Side-chain recognition between a nanobody and a Myroides EssD-like protein

The target is a Myroides protein annotated as containing a type VII secretion system EssD-like domain. The sequence used here may be just one domain of it.

Target sequence: MGIFDIFKRKPPAVEPTDTCDYTQICSHKEAERHFNKGHLDKLHLIGLAFGGDDSPFNILYVSPEAALQKREIDNYIVDLLQQGSKVQYKAFPEYKGNSFIPSKVIIEVDDDQTFTKEIEIW

The binder is a nanobody of 118 residues, with this starting sequence: QVQLVESGGGLVQAGGSLRLSCAASGFTDSILSMAWFRRAPGKEREFVAAIFWESGFTFYTDSVKGRFTISRDHAKNTVSLQMNSLRPEDTAVYYCATLPKGELGYYWGQGTRVTVSA

The predicted pose of the binder on its target:
């Protein structure tokens, strides 16, 4: 599956069981509580598939849809690495106000071409 | 090439304090986050504290909350760990770790030894 196919796919419909006001999540404890309720998921800055782990310095709490998008990009990166490509990878979270939840995460993957995806959370 | 230079370890009496420091260099972009891990004799390496570089958000393992403080110096690309109220259980080799932009993995320091005597 090519990277352009990822962008053309409609994201899965996700209906939260409770409202989740990101402006009110201002600490790790609050984010973890919402993660335990299923309102948030973990985004791994260095993907688990290519050497990352669950250490807190590698994790952003994001919407489940955003976490899914990032895992799909991680799979694409793994495919490039398995083909022997030299891959440059960058991730930049951006924040609003005092929220612990990033408003977007910008992912850049460079091989022979540059791919950029802005994963929006809120 | 990314390098981490750790300092500040040593021998201290229980109840005492130490300040660890770690300077990062050689990355092609900026730092996303930095962390301290430790390995006690006969145990696996464990997470201690982390700081996200841009936001300043911090994390601590439960056993050090209220006693340890992680901080950053943007200008020097340095992370510090202020360790107060030290206990014999804090005896370990402390490792600095960094997650720089543009990298597909973490970078680790060589470790600095902290020994807390009763």
């Amino acid at each position: 599956m090519g990277i352009f196919d990822i962008f053309k796919r409609k994201p899965p419909a996700v209906e939260p069981t409770d409202t989740c006001d990101y402006t009110q999540i201002c600490s790790h404890k609050e984010a973890e509580r919402h993660f335990n309720k299923g309102h948030l998921d973990k985004l791994h800055l260095i993907g688990l598939a290519f050497g990352g782990d669950d250490s807190p310095f590698n994790i952003l709490y994001v919407s489940p849809e955003a976490a899914l998008q990032k895992r799909e990009i991680d799979n694409y990166i793994v495919d490039l690495l398995q083909q022997g490509s030299k891959v440059q990878y960058k991730a930049f979270p951006e924040y609003k106000g005092n929220s612990f939840i990033p408003s977007k995460v910008i992912i850049e993957v460079d091989d022979d071409q540059t791919f950029t995806k802005e994963i929006e959370i809120w | 090439q990314v390098q981490l230079v750790e300092s500040g370890g040593g021998l201290v009496q229980a109840g005492g304090s130490l300040r660890l420091s770690c300077a990062a260099s050689g990355f092609t972009d900026s730092i996303l986050s930095m962390a301290w891990f430790r390995r006690a004799p006969g145990k696996e390496r464990e997470f201690v504290a982390a700081i996200f570089w841009e936001s300043g958000f911090t994390f601590y393992t439960d056993s050090v909350k209220g006693r340890f403080t992680i901080s950053r110096d943007h200008a020097k690309n340095t992370v510090s760990l202020q360790m107060n109220s030290l206990r014999p259980e804090d005896t370990a080799v402390y490792y600095c770790a960094t997650l720089p932009k543009g990298e597909l993995g973490y970078y680790w320091g060589q470790g600095t030894r902290v020994t807390v005597s009763a």

The site on the target includes helical residues P56, F57 and N58, a strand running through Y89 to F92, and loop residues such as L45, I46, D53, Y95 and F100. All three of the nanobody's complementarity-determining regions (CDRs) meet it, as does part of the framework. Numbering is sequential along each chain and follows no antibody scheme; both chains happen to have an F57.

All structures and binding effects described here are computed, and only experiment could confirm them. Each variant is made from, and compared with, the best design so far, called the working design.

1. A35Q replaces a CDR1 alanine that rests against target F57. If this edit is made, the binder is predicted to bind far worse, and the working design stays as it is. The variant yields no reliable model of the complex, so its contacts are unknown. Glutamine is probably too long, and perhaps too polar, for the space beside the target's ring.

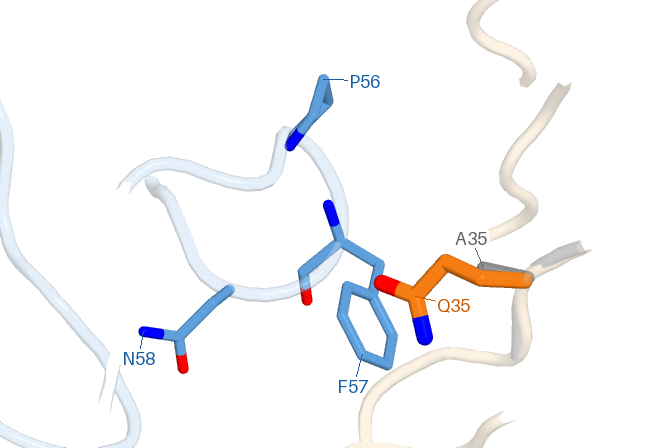
A35Q is laid onto the earlier pose near target P56, F57 and N58, with the old side chain gray, the new one orange and target residues blue. Here and below, any dashes link polar atoms that lie close in one sampled model; the description keeps to bonds found in a majority of the models.

2. Y106W alters a CDR3 tyrosine that contacts target I46, D53, F57 and N58, hydrogen bonding to N58 and to both the backbone and side chain of D53. Modelled binding drops sharply, so tyrosine stays. The variant cannot be placed with confidence. Tryptophan lacks the hydroxyl, and its broader ring may not fit.

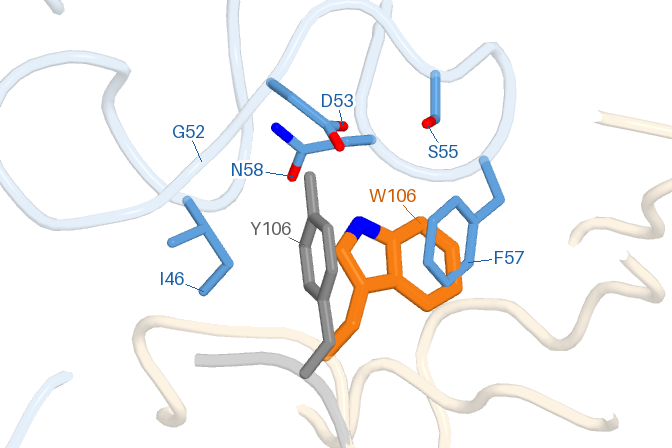
Y106W is laid onto the earlier pose beside target I46, D53, F57 and N58.

3. F59H changes a CDR2 phenylalanine lying against target H28, P56 and F100. Should the binder carry this edit, its affinity is expected to rise, and the variant becomes the working design. Histidine keeps the H28 and P56 contacts and adds a hydrogen bond to H28. A compact polar ring plausibly suits this neighbour, although the bond is absent from later models.

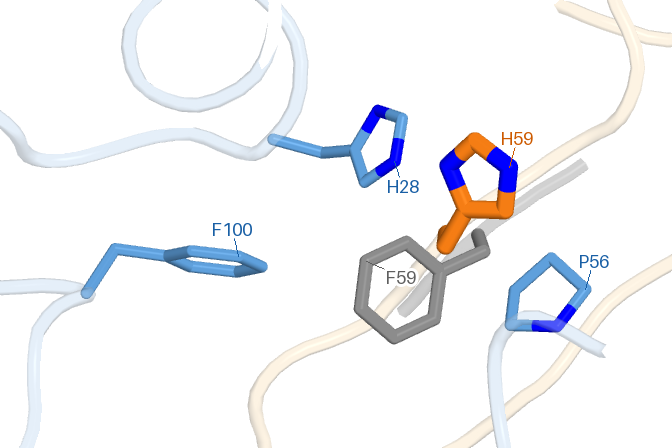
F59H is shown with target H28, P56 and F100.

4. G105K adds a long, positive side chain to a CDR3 position that only grazes target I46. Swapping in lysine leaves the nanobody a stronger predicted binder, and the edit is carried forward. Lysine also just grazes I46, while binder L99 loses a contact with target N58. These contacts do not explain the gain.

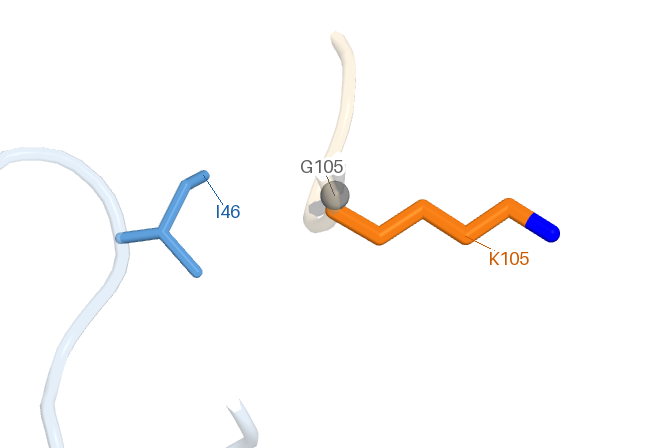
G105K is shown beside target I46.

5. L104F enlarges a CDR3 leucine nestled among target F50, V87 and Y89. In this variant the computed interaction is disfavoured, and leucine is retained. Phenylalanine additionally reaches target I77 and Q88, and binder L99 regains target N58, but binder E103 loses its backbone hydrogen bond to target Y89. The ring may push the loop out of line with the target strand.

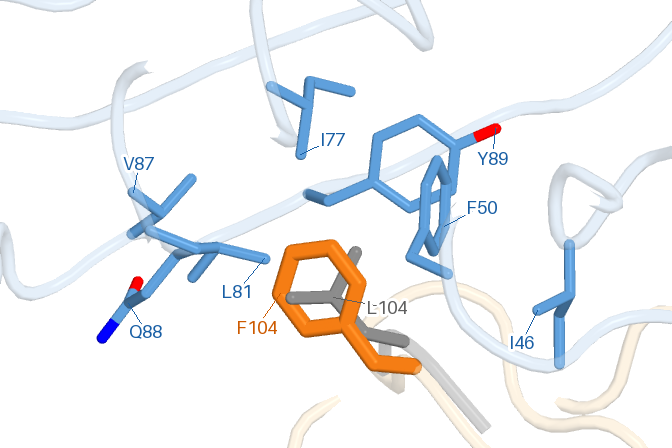
L104F is shown among target F50, I77, V87, Q88 and Y89.

6. K105Y puts an aromatic ring in place of the CDR3 lysine at the edge of target I46. The edit seems to hurt predicted binding, so lysine remains. Tyrosine makes the same marginal contact, leaving the difference unexplained. Lysine's charge or its ease in water may matter.

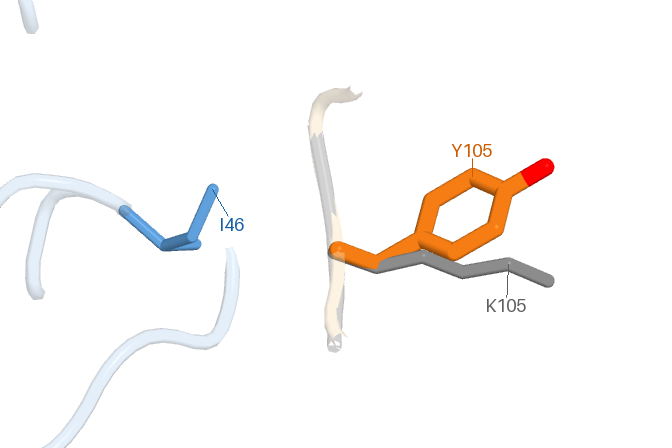
K105Y is shown next to target I46.

7. Y106Q replaces the CDR3 tyrosine that lies against target I46 and F57 and hydrogen bonds to D53 and N58. If this edit is made, the binder is predicted to bind about equally well, and the working design is unchanged. Glutamine touches target G52, D53 and F57, keeping only the hydrogen bond to the D53 backbone. Binder L99 and L104 pick up target N58 and I77 respectively, while binder G102 loses its backbone bond to target Y89. The ring appears dispensable when a neutral donor still reaches the D53 backbone.

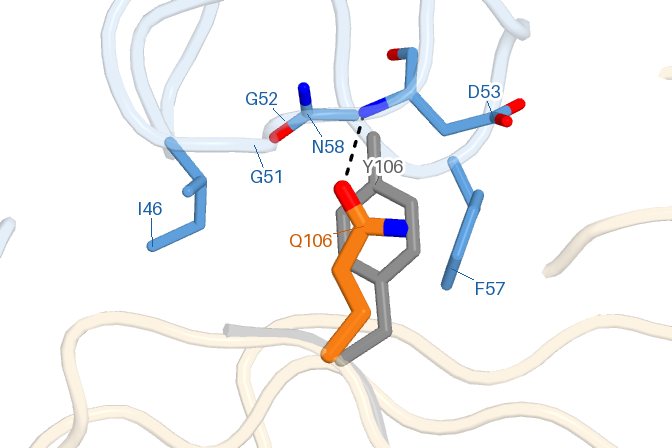
Y106Q is shown with target I46, G52, D53, F57 and N58.

8. F52R introduces a charge where a CDR2 phenylalanine meets target F57 and L60. Computed binding falls steeply, and the edit is set aside. No dependable pose emerges. A likely cause is that these nonpolar neighbours cannot repay arginine for the water it would shed on burial.

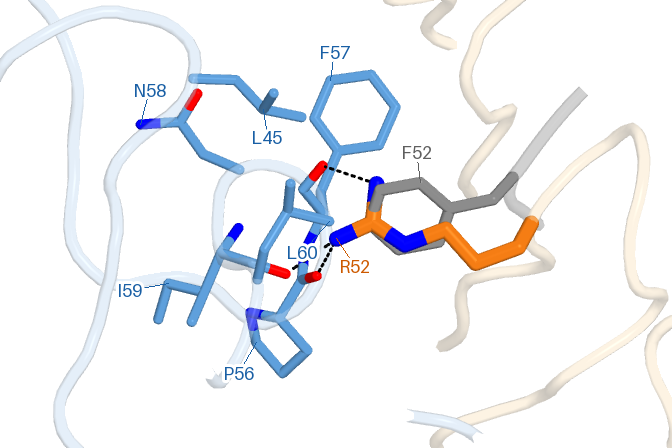
F52R is shown near target L45, P56, F57 and L60.

9. Y106R places arginine at the CDR3 position where tyrosine engages target I46, D53, F57 and N58. Should the binder carry it, predicted affinity falls a long way, so tyrosine is kept. Arginine forms a salt bridge with target D53 and still touches F57, but bonds to the backbone of G51 instead of D53. Binder F52 gains target L45, and binder G102 loses its bond to target Y89. Since the glutamine variant tolerates that same loss, the missing D53 backbone bond or the cost of burying a charge is the likelier cause.

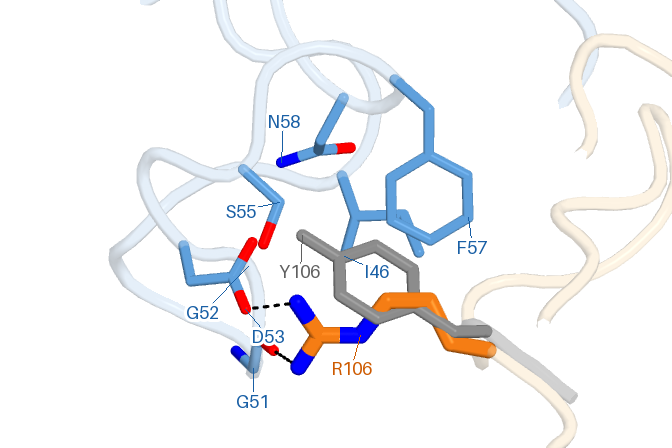
Y106R is shown with target G51, D53, F57 and N58.

10. E103L changes a CDR3 glutamate whose backbone hydrogen bonds to that of target Y89. Swapping in leucine gives a weaker binder in the model, and glutamate stays. Leucine keeps the bond and contacts target L45, Y89 and A91, but binder G102 loses its own bond to Y89 and binder L104 leaves target V87. Accommodating the new side chain apparently unsettles its neighbours.

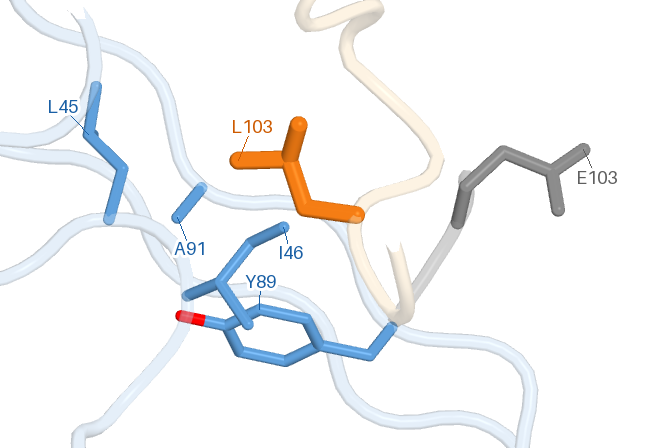
E103L is shown among target L45, I46, Y89 and A91.

11. A35I sets a branched, nonpolar residue where the CDR1 alanine meets target F57. The predicted interaction is strongly disfavoured, and alanine is retained. No trustworthy pose is available to inspect. Because polar glutamine and nonpolar isoleucine both fare so poorly, size is the probable limit.

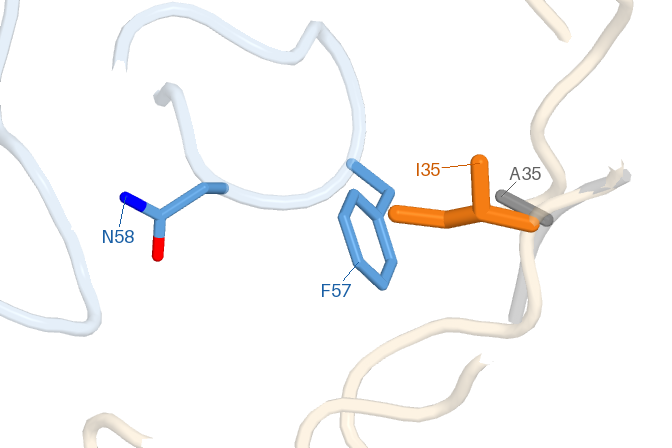
A35I is laid onto the earlier pose beside target F57 and N58.

12. S33G strips the side chain from a CDR1 serine that touches target F57 and hydrogen bonds to its backbone. This seems to hurt computed binding severely, so serine stays. The bound arrangement is uncertain, but losing the hydroxyl presumably removes an anchor, and glycine may also loosen the loop.

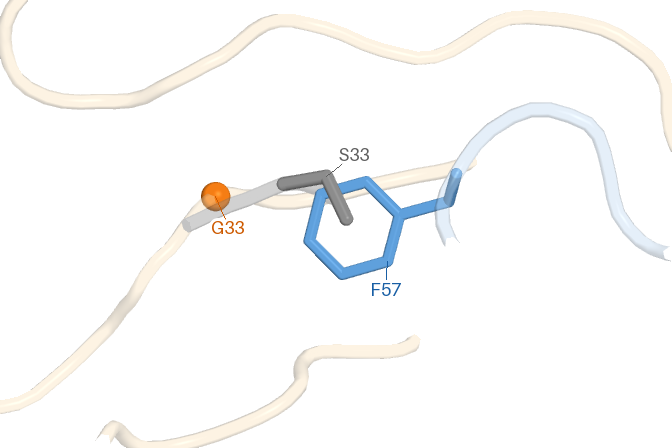
S33G is shown with target F57.

13. M34V shortens a CDR1 methionine that has only glancing contact with target F57. If the edit is made, the binder is expected to bind worse, and methionine is kept. Valine's contact is equally faint and offers no explanation. This position usually points into the nanobody's core, so the edit might shift binder S33 and A35 on either side.

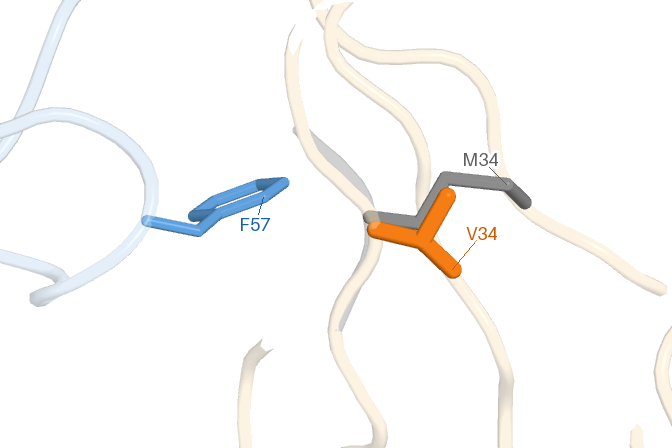
M34V is shown near target F57.

14. F57A removes the ring of the binder's own F57, in CDR2, which lies against target Y95, S99 and F100. Modelled binding drops heavily, and the edit is not kept. Alanine merely brushes Y95; binder F52 gains target L45, while binder E103 loses its backbone bond to target Y89. The lost aromatic packing probably accounts for much of the fall.

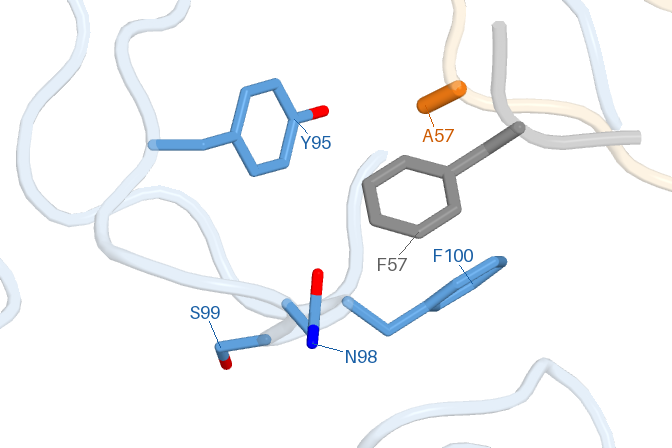
Binder edit F57A is shown with target Y95, N98, S99 and F100.

15. H59W enlarges the CDR2 histidine, which in the working design contacts target H28, P56 and F100. Should the binder carry tryptophan, its computed affinity falls, so histidine remains. Tryptophan keeps these partners and adds target I59 and Y61, so lost contact is not the explanation. With phenylalanine also behind histidine, the position seems to prefer a smaller, more polar ring.

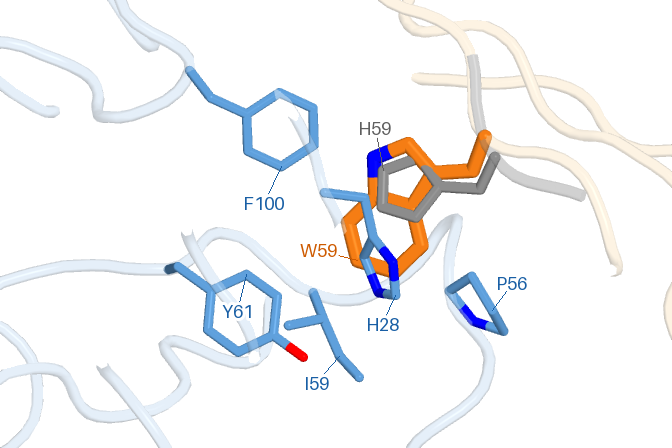
H59W is shown among target H28, P56, I59, Y61 and F100.

16. L99I moves the branch point of a CDR3 side chain that sits against target L45, I46 and F57. Swapping in isoleucine makes a far stronger predicted binder, which becomes the working design. Isoleucine holds those contacts and adds target N58, although binder E103 loses its backbone bond to target Y89. Leucine also reaches N58 in some variants that bring no gain, so a closer fit or a steadier loop is a likelier reason than that contact alone.

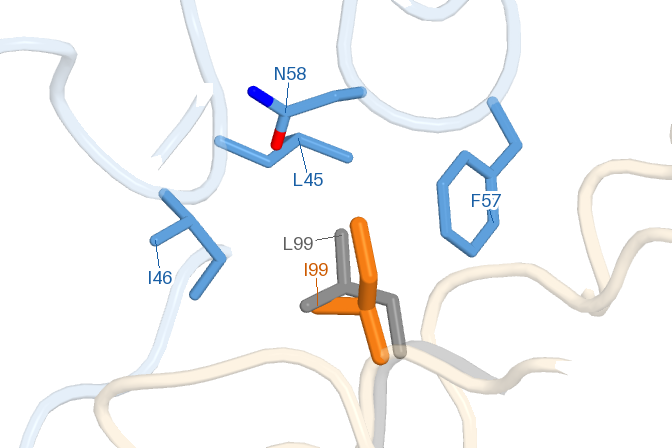
L99I is shown with target L45, I46, F57 and N58.

17. K105V substitutes a short, branched residue for the CDR3 lysine that skims target I46. The modelled interaction is disfavoured, and lysine stays. Valine likewise hardly meets I46, so the contacts again give no reason. Lysine outperforms glycine, tyrosine and valine, which suggests a benefit from charge or solvation.

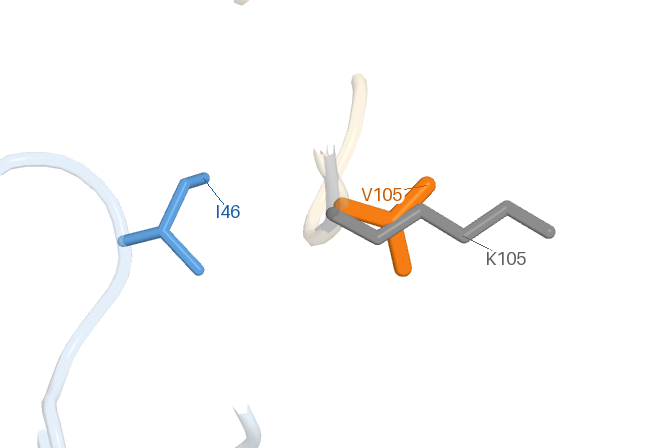
K105V is shown alongside target I46.

The best design overall carries F59H, L99I and G105K. It is predicted to bind far better than the start, and its interface is modelled with confidence.

Final sequence: QVQLVESGGGLVQAGGSLRLSCAASGFTDSILSMAWFRRAPGKEREFVAAIFWESGFTHYTDSVKGRFTISRDHAKNTVSLQMNSLRPEDTAVYYCATIPKGELKYYWGQGTRVTVSA

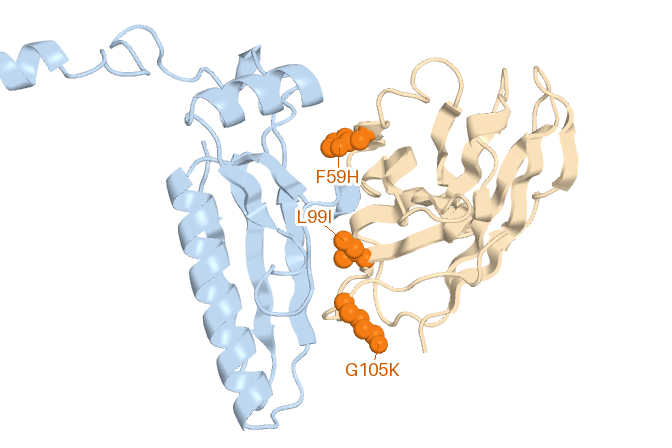
The whole final complex is shown with the target pale blue, the binder pale orange and the side chains that differ from the start as orange spheres.

The predictions favour a binder that closely encloses target F57, using binder S33, A35, F37, A50, F52, A97, I99 and Y106. Within that group, position 33 does best with its hydroxyl, 35 with a very small side chain, 52 with a nonpolar ring, and 99 with isoleucine over leucine. Position 106 suits a neutral donor, tyrosine or glutamine, that reaches the backbone of target D53.

Around this centre, the models prefer an aromatic ring at binder 57 against target Y95 and F100, and histidine at binder 59 beside target H28. CDR3 is best left with a backbone bond to target Y89 and with leucine at 104. Binder M34, E103 and K105 are also preferred to the alternatives tried, though their side chains make little contact with the target.

The changes to avoid are added bulk at binder 35, arginine at 52 or 106, tryptophan at 59 or 106, and trimming at 33 or 57. Extra contacts alone are a poor guide: the more hydrophobic or bulkier residues tried in H59W, E103L and L104F each touch more of the target, yet each lowers predicted binding.